# Redesigning a minibinder for a DUF2384 domain-containing protein

The target was a DUF2384 domain-containing protein from Actinomycetes.

Target sequence: MARSRQATENVRRALERDHGLLTEAEADALLGDQPRAGLVGVLRDGELRYPGFQCAGAGILSVMAPLLELARANGWDDSNVALWLFSPITSFGGSDRPMDHLDDAKALLAVAKDSFEAEW

Starting minibinder: MAEELKEAMLSFVKDLAKNYPDDPEAKELRKTLRNVYLLFNYVYYEEKDLEFTKELLEEFKEYIKEKKKYESEAQEKLIKAIEEFINN

Co-folded model of the target and the binder:
């Protein structure tokens, strides 16, 4: 579906514009010894890039690991998670996006559980 | 109506999961429905691009209609909800 692919590209461009996309080398520098499985990656021209919203100071936001564990346990790939994070949902009381709540791990993970464990 | 459309998508996903739990093609269709649901939320509510939203949904409607194996009341309600959104 050509329009679905175009919309997916629009999200990737918005992520790059608003948060930057780290290369694998840049992500490795932030991760140190931490596993890459703790980062959401998106494809850009066949290469993995890592949106900057998941980074805080010298490390990765602590909510990312349990969020991704929950997503993967329910068959959500990284592109679905990135799209979910960037898309408004009503669970946050209006047009707020899950990514606007990355500093509230308890609330975010509760909403993620409802979203990811639905029978998709 | 955006809420009715989203409810119809979720209803069809639940119908597919109930009636075709071990069918790989149905699992791929559910993944497609999930992806379009998320993309609709982005383009309609975040980008606020109604014309592109309608183009996305028109393409998706044709995709759904091609899935003859999964014809059902839930599928028909989804097609109707898409048409109502596009034409209003």

Every gain, loss and tie described here, like every structure, was computed rather than measured.

## Asn41→Ile

The first candidate carried Asn41→Ile in the binder's second helix and was predicted to bind about as well as the starting design. Asparagine had only grazed the target's loop residues Ser87 and Pro88, whereas the nonpolar isoleucine rested against both. The closer fit brought no clear benefit, so the starting design remained the incumbent, the best design so far.

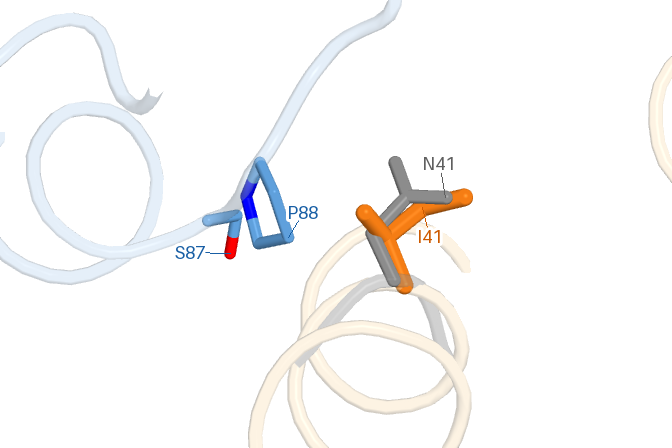
Asn41→Ile beside target Ser87 and Pro88, with the old side chain in gray, the new one in orange and target residues in blue. Only one of the repeated predictions is pictured each time, with dashes for its possible hydrogen bonds; the text goes by what most predictions agree on, which may be fewer bonds.

## Lys80→Glu

Lys80→Glu, in the binder's fourth helix, left predicted binding about the same and was dropped. Neither side chain kept up any contact with the target, which probably explains why reversing the charge mattered so little.

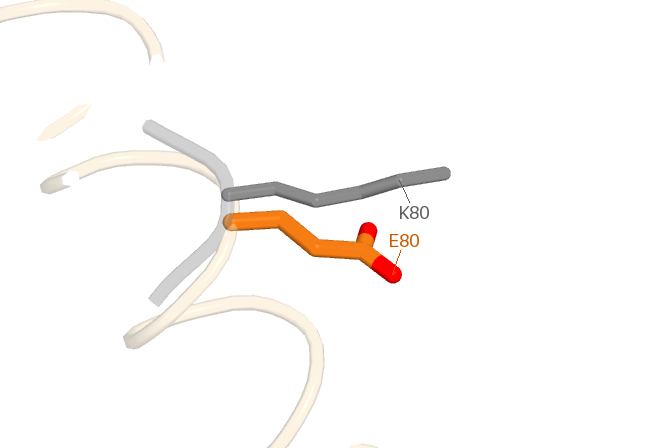
Lys80→Glu, with no target residue near enough to show.

## Leu10→Ile, Leu38→Tyr and Leu56→Ala

This candidate combined Leu10→Ile, Leu38→Tyr and Leu56→Ala, one in each of the binder's first three helices, and it underperformed the incumbent in silico. Leu10 had leaned on target Trp120, which isoleucine hardly reached. Tyr38 preserved leucine's contacts with target Trp76, Leu83 and Trp84, while the small Ala56 held on to target Arg3 but lost Ser4.

Other contacts shifted too, with both gains and losses. Thinner packing at binder positions 10 and 56 may have been the cost, but no single change could be blamed, and none was kept.

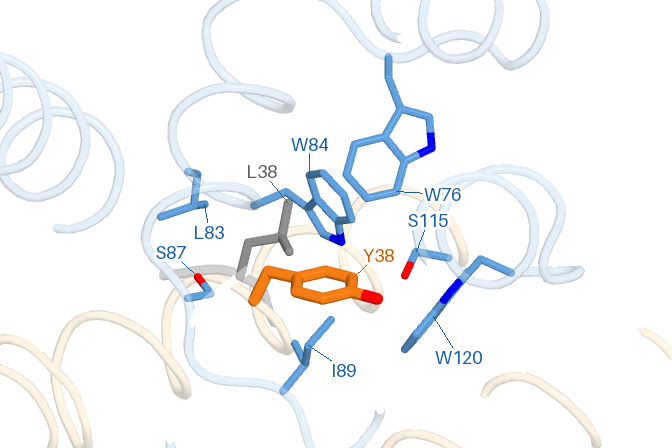
Leu38→Tyr among target residues including Trp76, Leu83, Trp84 and Ser87.

## Leu38→Asn

With Leu38→Asn in its second helix, the binder was about as likely to bind as the incumbent, by the model. The smaller, polar asparagine gave up target Trp76 and Trp84 but retained Leu83 and a backbone hydrogen bond to Ser87. Touching the tryptophans from this position was apparently dispensable, though leucine stayed in place.

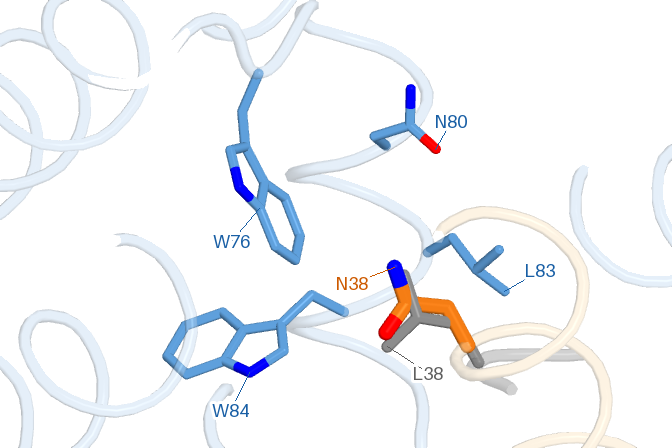
Leu38→Asn facing target Trp76, Asn80, Leu83 and Trp84.

## Tyr42→Ala

Tyr42→Ala, one turn further along the second helix, produced a far better predicted binder, which became the incumbent. Tyrosine had lain against target Val11 and Phe86. Alanine lost Val11, kept Phe86 and formed a backbone hydrogen bond to target Ser87.

Its neighbors gained as well: binder Glu46 now nestled against target Phe86 and Arg97, and binder Glu47 reached Phe86. A plausible reading is that the bulky ring had acted as a spacer, and trimming it to a methyl group let this end of the helix settle onto the target.

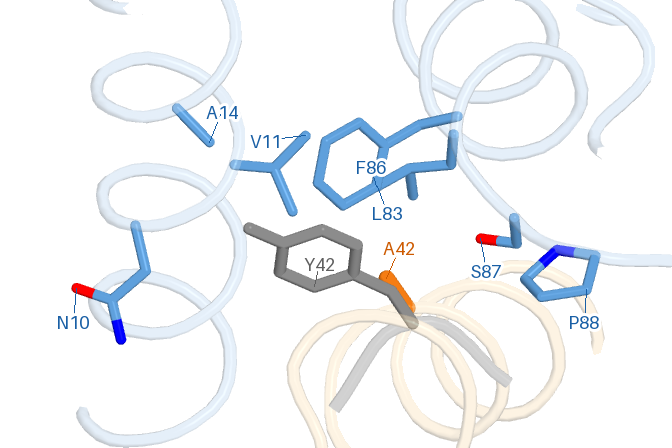
Tyr42→Ala with nearby target residues including Val11, Phe86, Ser87 and Pro88.

## Val13→Met

The next candidate, Val13→Met in the binder's first helix, was predicted to bind worse and was discarded. Both side chains touched target Trp120. Further away, the backbone hydrogen bond to target Ser87 passed from binder Ala42 to Leu38, and Leu38 lost contact with target Asn80. The longer methionine may have nudged the binder out of its new seating.

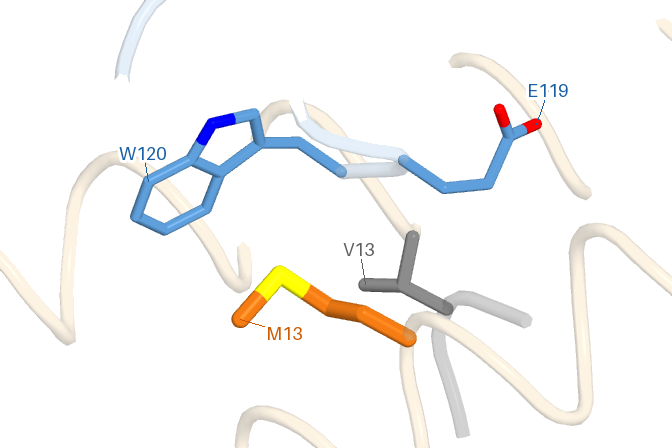
Val13→Met next to target Glu119 and Trp120.

## Asp15→Tyr

Asp15→Tyr, also in the first helix, performed on a par with the incumbent in silico and was not retained. Neither the small acid nor the large aromatic ring engaged the target consistently.

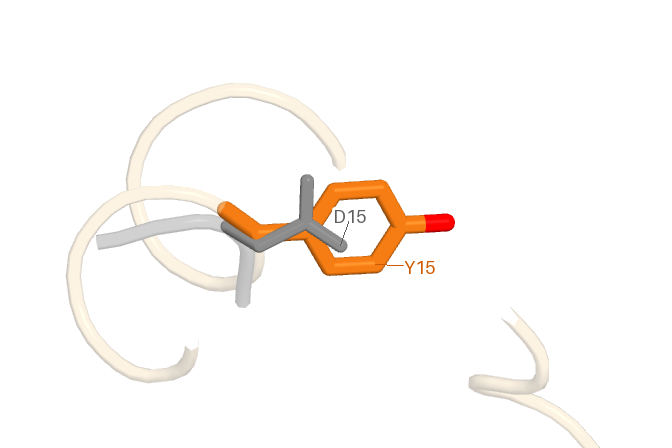
Asp15→Tyr, with no target residue within drawing range.

## Met9→Phe, Thr32→Glu and Leu39→Gln

Met9→Phe in the first helix came together with Thr32→Glu and Leu39→Gln in the second. This candidate outperformed the incumbent in silico, and all three changes were carried forward. Binder position 9 had no lasting target contact before or after. Glu32 lay against target Met1, which threonine had only brushed.

Gln39 kept leucine's packing with target Ser4, Ala7 and Leu83, and added hydrogen bonds to target Ser4, including its backbone, and Thr8. An amide suits such a patch, where hydroxyl groups sit beside nonpolar side chains. Meanwhile, binder Arg30 lost its hydrogen bond to the backbone of target Trp120. Glutamine offered a tempting explanation for the gain, but this candidate could not separate the three changes.

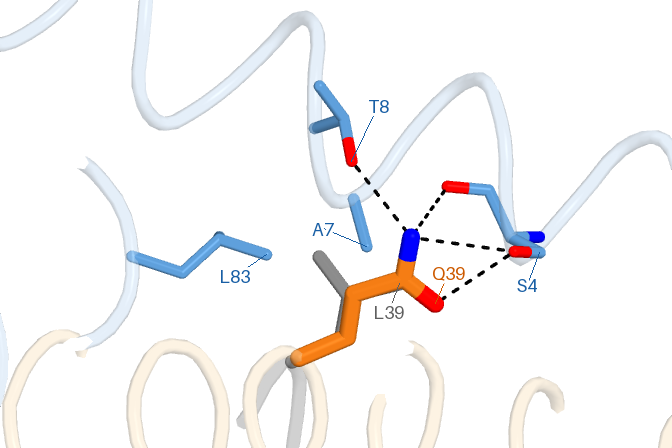
Leu39→Gln amid target Ser4, Ala7, Thr8 and Leu83.

## Arg34→Val

Arg34→Val, in the second helix, made the design far less likely to bind, by the model. Arginine had lain along target Trp76 and Trp120 while hydrogen bonding to Asn80 and the backbone of Gly75. Valine still touched the tryptophans, but its short hydrocarbon side chain could supply neither bond.

The pose shifted too: binder Lys6 met target Thr90, binder Tyr45 left target Pro88, and binder Ala42 lost its bond to target Ser87. Arginine, which was kept, probably anchored the helix through its long stem and polar tip.

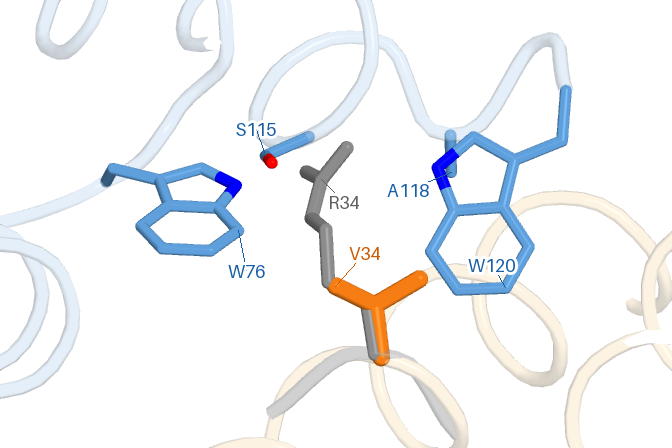
Arg34→Val, with the old binder overlaid on the new pose, near target Trp76, Ser115, Ala118 and Trp120.

## Gln39→Val

The candidate with Gln39→Val in the second helix was a far poorer predicted binder than the incumbent. Valine maintained contact with target Ala7 and Leu83 but lost the hydrogen bonds to Ser4 and Thr8. Binder Glu59 also lost its bond to the backbone of target Ser4, although binder Asn35 picked up a bond to that serine. This lone change suggested that nonpolar contact was not enough here, and glutamine stayed.

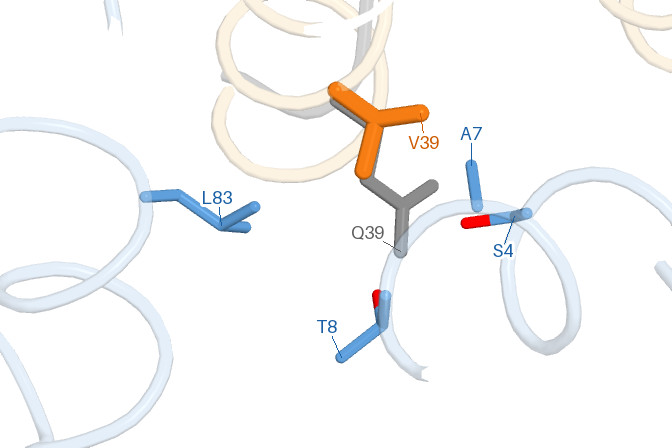
Gln39→Val opposite target Ser4, Ala7, Thr8 and Leu83.

## Tyr45→Phe

Tyr45→Phe, late in the second helix, gave a comparable predicted binder and was not adopted. Either ring sat against target Pro88, so the tyrosine hydroxyl seemed to contribute little. Binder Arg30 regained its bond to the backbone of target Trp120, without evident benefit.

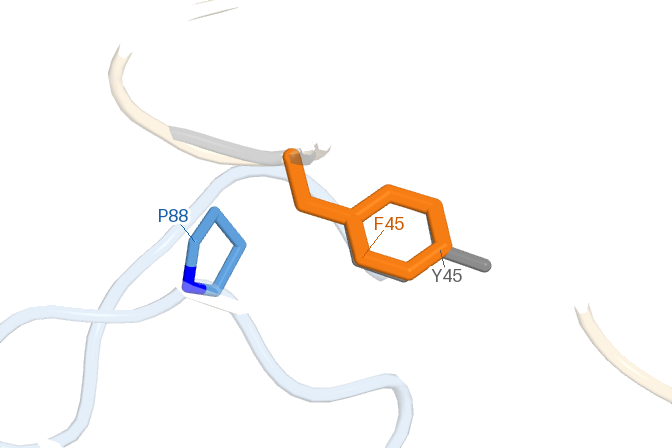
Tyr45→Phe alongside target Pro88.

## Glu25→Lys

After Glu25→Lys, early in the second helix, the design was about equally likely to bind, by the model, and the incumbent stood. This charge reversal fell at a position with no stable partner on the target in either form.

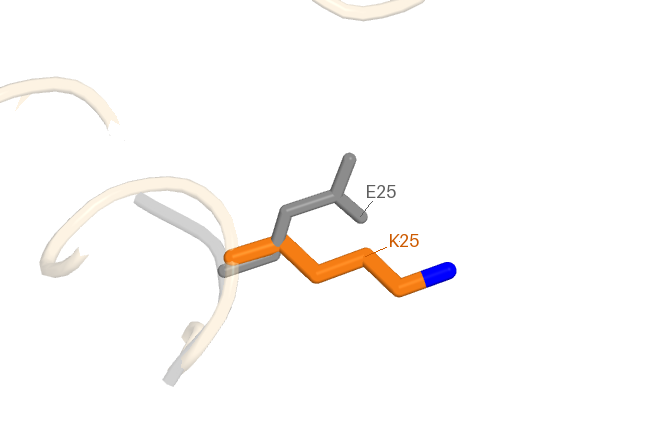
Glu25→Lys, with no target residue close enough to appear.

## Asn35→His, Gln39→Leu and Glu51→Lys

Asn35→His and Gln39→Leu in the second helix were joined by Glu51→Lys in the third. The candidate was predicted to bind far worse and was set aside. Binder Asn35 had only skimmed the target, whereas histidine hydrogen bonded to target Thr8. Position 51 remained without a regular contact.

Leu39 fitted against target Ser4, Ala7 and Leu83 but lacked glutamine's hydrogen bonds, and binder Glu47 lost target Phe86. The missing bonds echoed the valine result, although the other two changes may have shared responsibility.

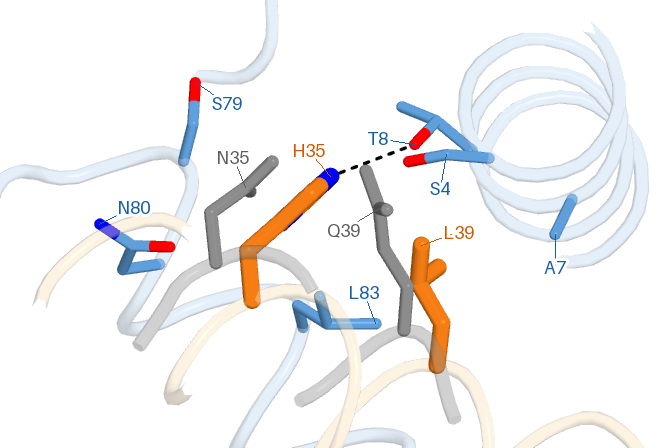
Gln39→Leu and Asn35→His near target Ser4, Ala7, Thr8, Ser79, Asn80 and Leu83.

## Gln39→Asn

Gln39→Asn shortened the same binder side chain by one carbon, and the candidate underperformed in silico by a wide margin. Asparagine still hydrogen bonded to target Ser4 and Thr8 and touched Ala7, but no longer packed against Ser4 or Leu83. Binder Glu47 lost target Phe86, and binder Glu59 lost its bond to the Ser4 backbone. New contacts from binder Asn35 and Val43 evidently did not compensate.

Taken with valine and leucine, this implied that position 39 needed both an amide and enough length to reach target Leu83. Glutamine was retained.

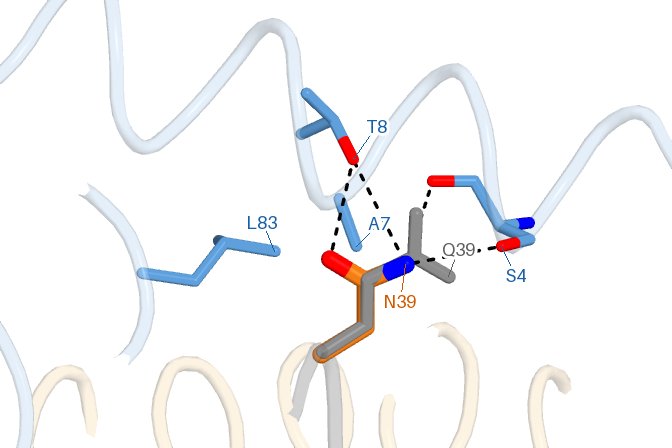
Gln39→Asn beside target Ser4, Ala7, Thr8 and Leu83.

## Phe52→Tyr

Phe52→Tyr, in the binder's third helix, roughly matched the incumbent in silico and was left behind. Both rings covered target Arg3, Gln6 and Ala7, and tyrosine added a hydrogen bond to the Arg3 backbone. That bond may have done little more than replace one to water.

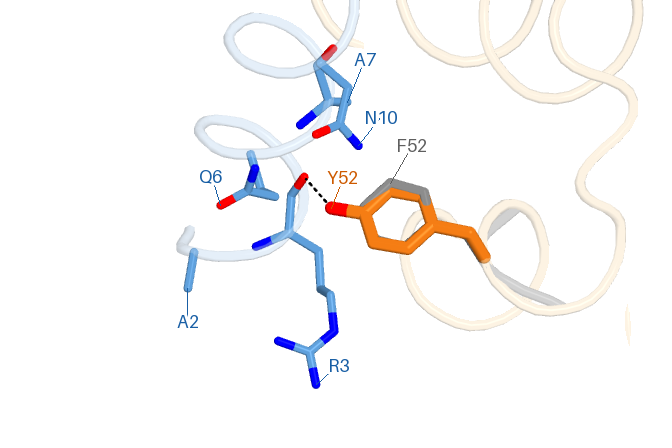
Phe52→Tyr with target Ala2, Arg3, Gln6, Ala7 and Asn10.

## Leu10→Lys

Leu10→Lys, in the first helix, made the candidate more likely to bind, by the model, and it took over as incumbent. Like leucine, lysine rested on target Trp120. Elsewhere, binder Arg30 recovered its hydrogen bond to the Trp120 backbone, and binder Asn35 gained one to target Ser4.

Lysine can lay its carbon chain along an aromatic ring, preserving the packing that isoleucine had largely lost. Its positive charge may also have suited the ring and the nearby target Glu119, although no salt bridge appeared.

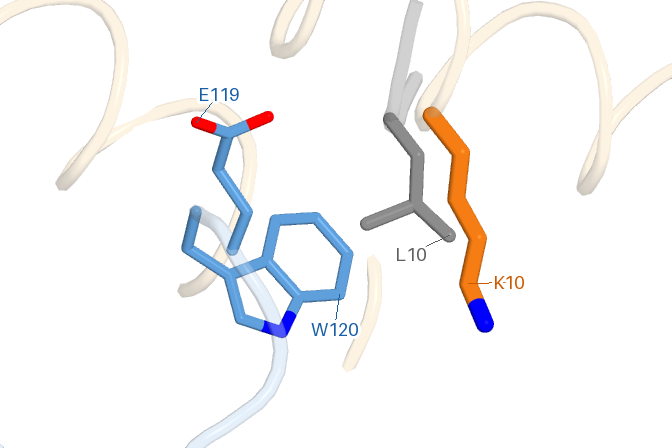
Leu10→Lys near target Glu119 and Trp120.

## Val36→Lys, Leu56→Trp and Glu59→Leu

Val36→Lys in the second helix, with Leu56→Trp and Glu59→Leu in the third, yielded a far poorer predicted binder, which was rejected. It could not be placed reliably on the target, so there were no new contacts to interpret.

In the incumbent, Val36 had lightly touched target Met1 and Ser4, and Leu56 had sat against Arg3 and Ser4. Binder Glu59 had hydrogen bonded to the backbone of target Ala2, Arg3 and Ser4. A carboxylate suits the exposed NH groups at the start of a helix, and leucine cannot fill that role. Losing this cap, crowding by tryptophan or bringing lysine's charge near target Arg3 could each have contributed.

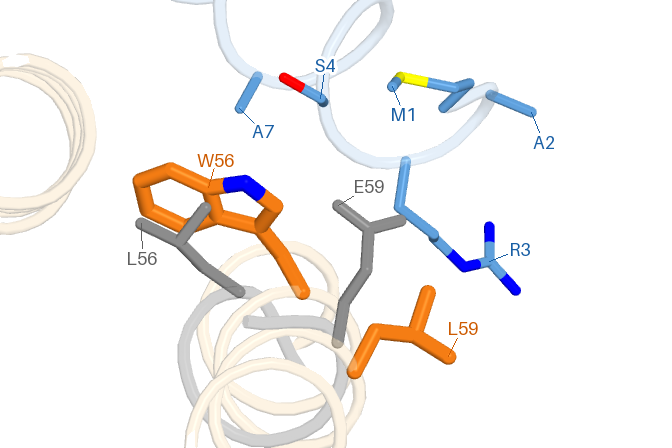
Glu59→Leu and Leu56→Trp around target Met1, Ala2, Arg3, Ser4 and Ala7.

## Glu46→Asp

The candidate bearing Glu46→Asp, near the end of the second helix, was predicted to bind far worse, so glutamate remained. Both acids touched target Phe86, Pro88 and Arg97, but only glutamate formed a salt bridge with Arg97. Being one carbon shorter, aspartate probably could not put the same charge where it was needed.

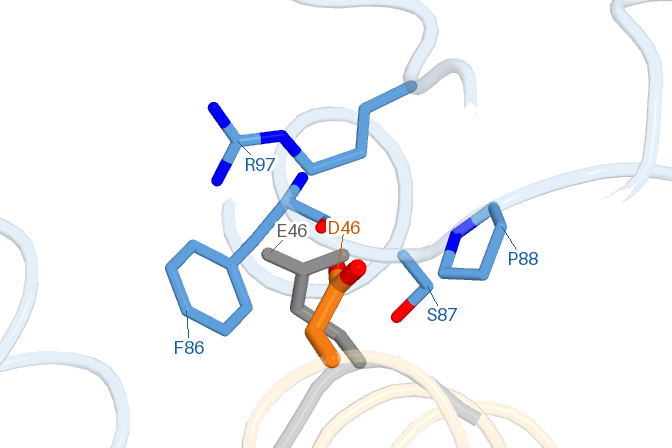
Glu46→Asp facing target Phe86, Ser87, Pro88 and Arg97.

## The final design

The best design overall was the incumbent established by Leu10→Lys, which also carried Met9→Phe, Thr32→Glu, Leu39→Gln and Tyr42→Ala. It was a far better predicted binder than the starting design, and its interface was modelled with confidence.

Final sequence: MAEELKEAFKSFVKDLAKNYPDDPEAKELRKELRNVYLQFNAVYYEEKDLEFTKELLEEFKEYIKEKKKYESEAQEKLIKAIEEFINN

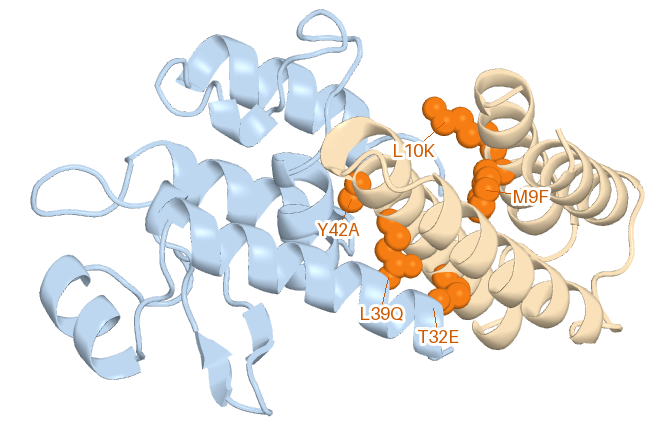
The whole final complex, with the target in pale blue, the binder in pale orange and the side chains that differ from the start as orange spheres.

## What this target wants from a binder

The predictions favored a second helix with polar side chains long enough to reach their partners. Binder Arg34 bonded to target Gly75 and Asn80 while lying against Trp76 and Trp120. Binder Gln39 spanned target Ser4, Thr8 and Leu83, and binder Glu46 paired with target Arg97. At binder position 42, facing target Phe86, small alanine was strongly preferred to tyrosine.

On one flank, target Trp120 was best served by lysine at binder position 10 and by valine rather than methionine at 13. On the other, binder Glu59 capped the target's first helix, with Leu56 packed alongside and Glu55 forming a salt bridge with target Arg3. Their individual importance was less certain, since positions 56 and 59 changed only in groups and 55 never changed.

The predictions argued against shortening the side chains at binder positions 34, 39 and 46, even when the amide or acid was preserved, and against making 34 or 39 nonpolar. Extra packing at 41, an extra hydrogen bond at 52 and lone changes away from the interface left predicted binding about where it was.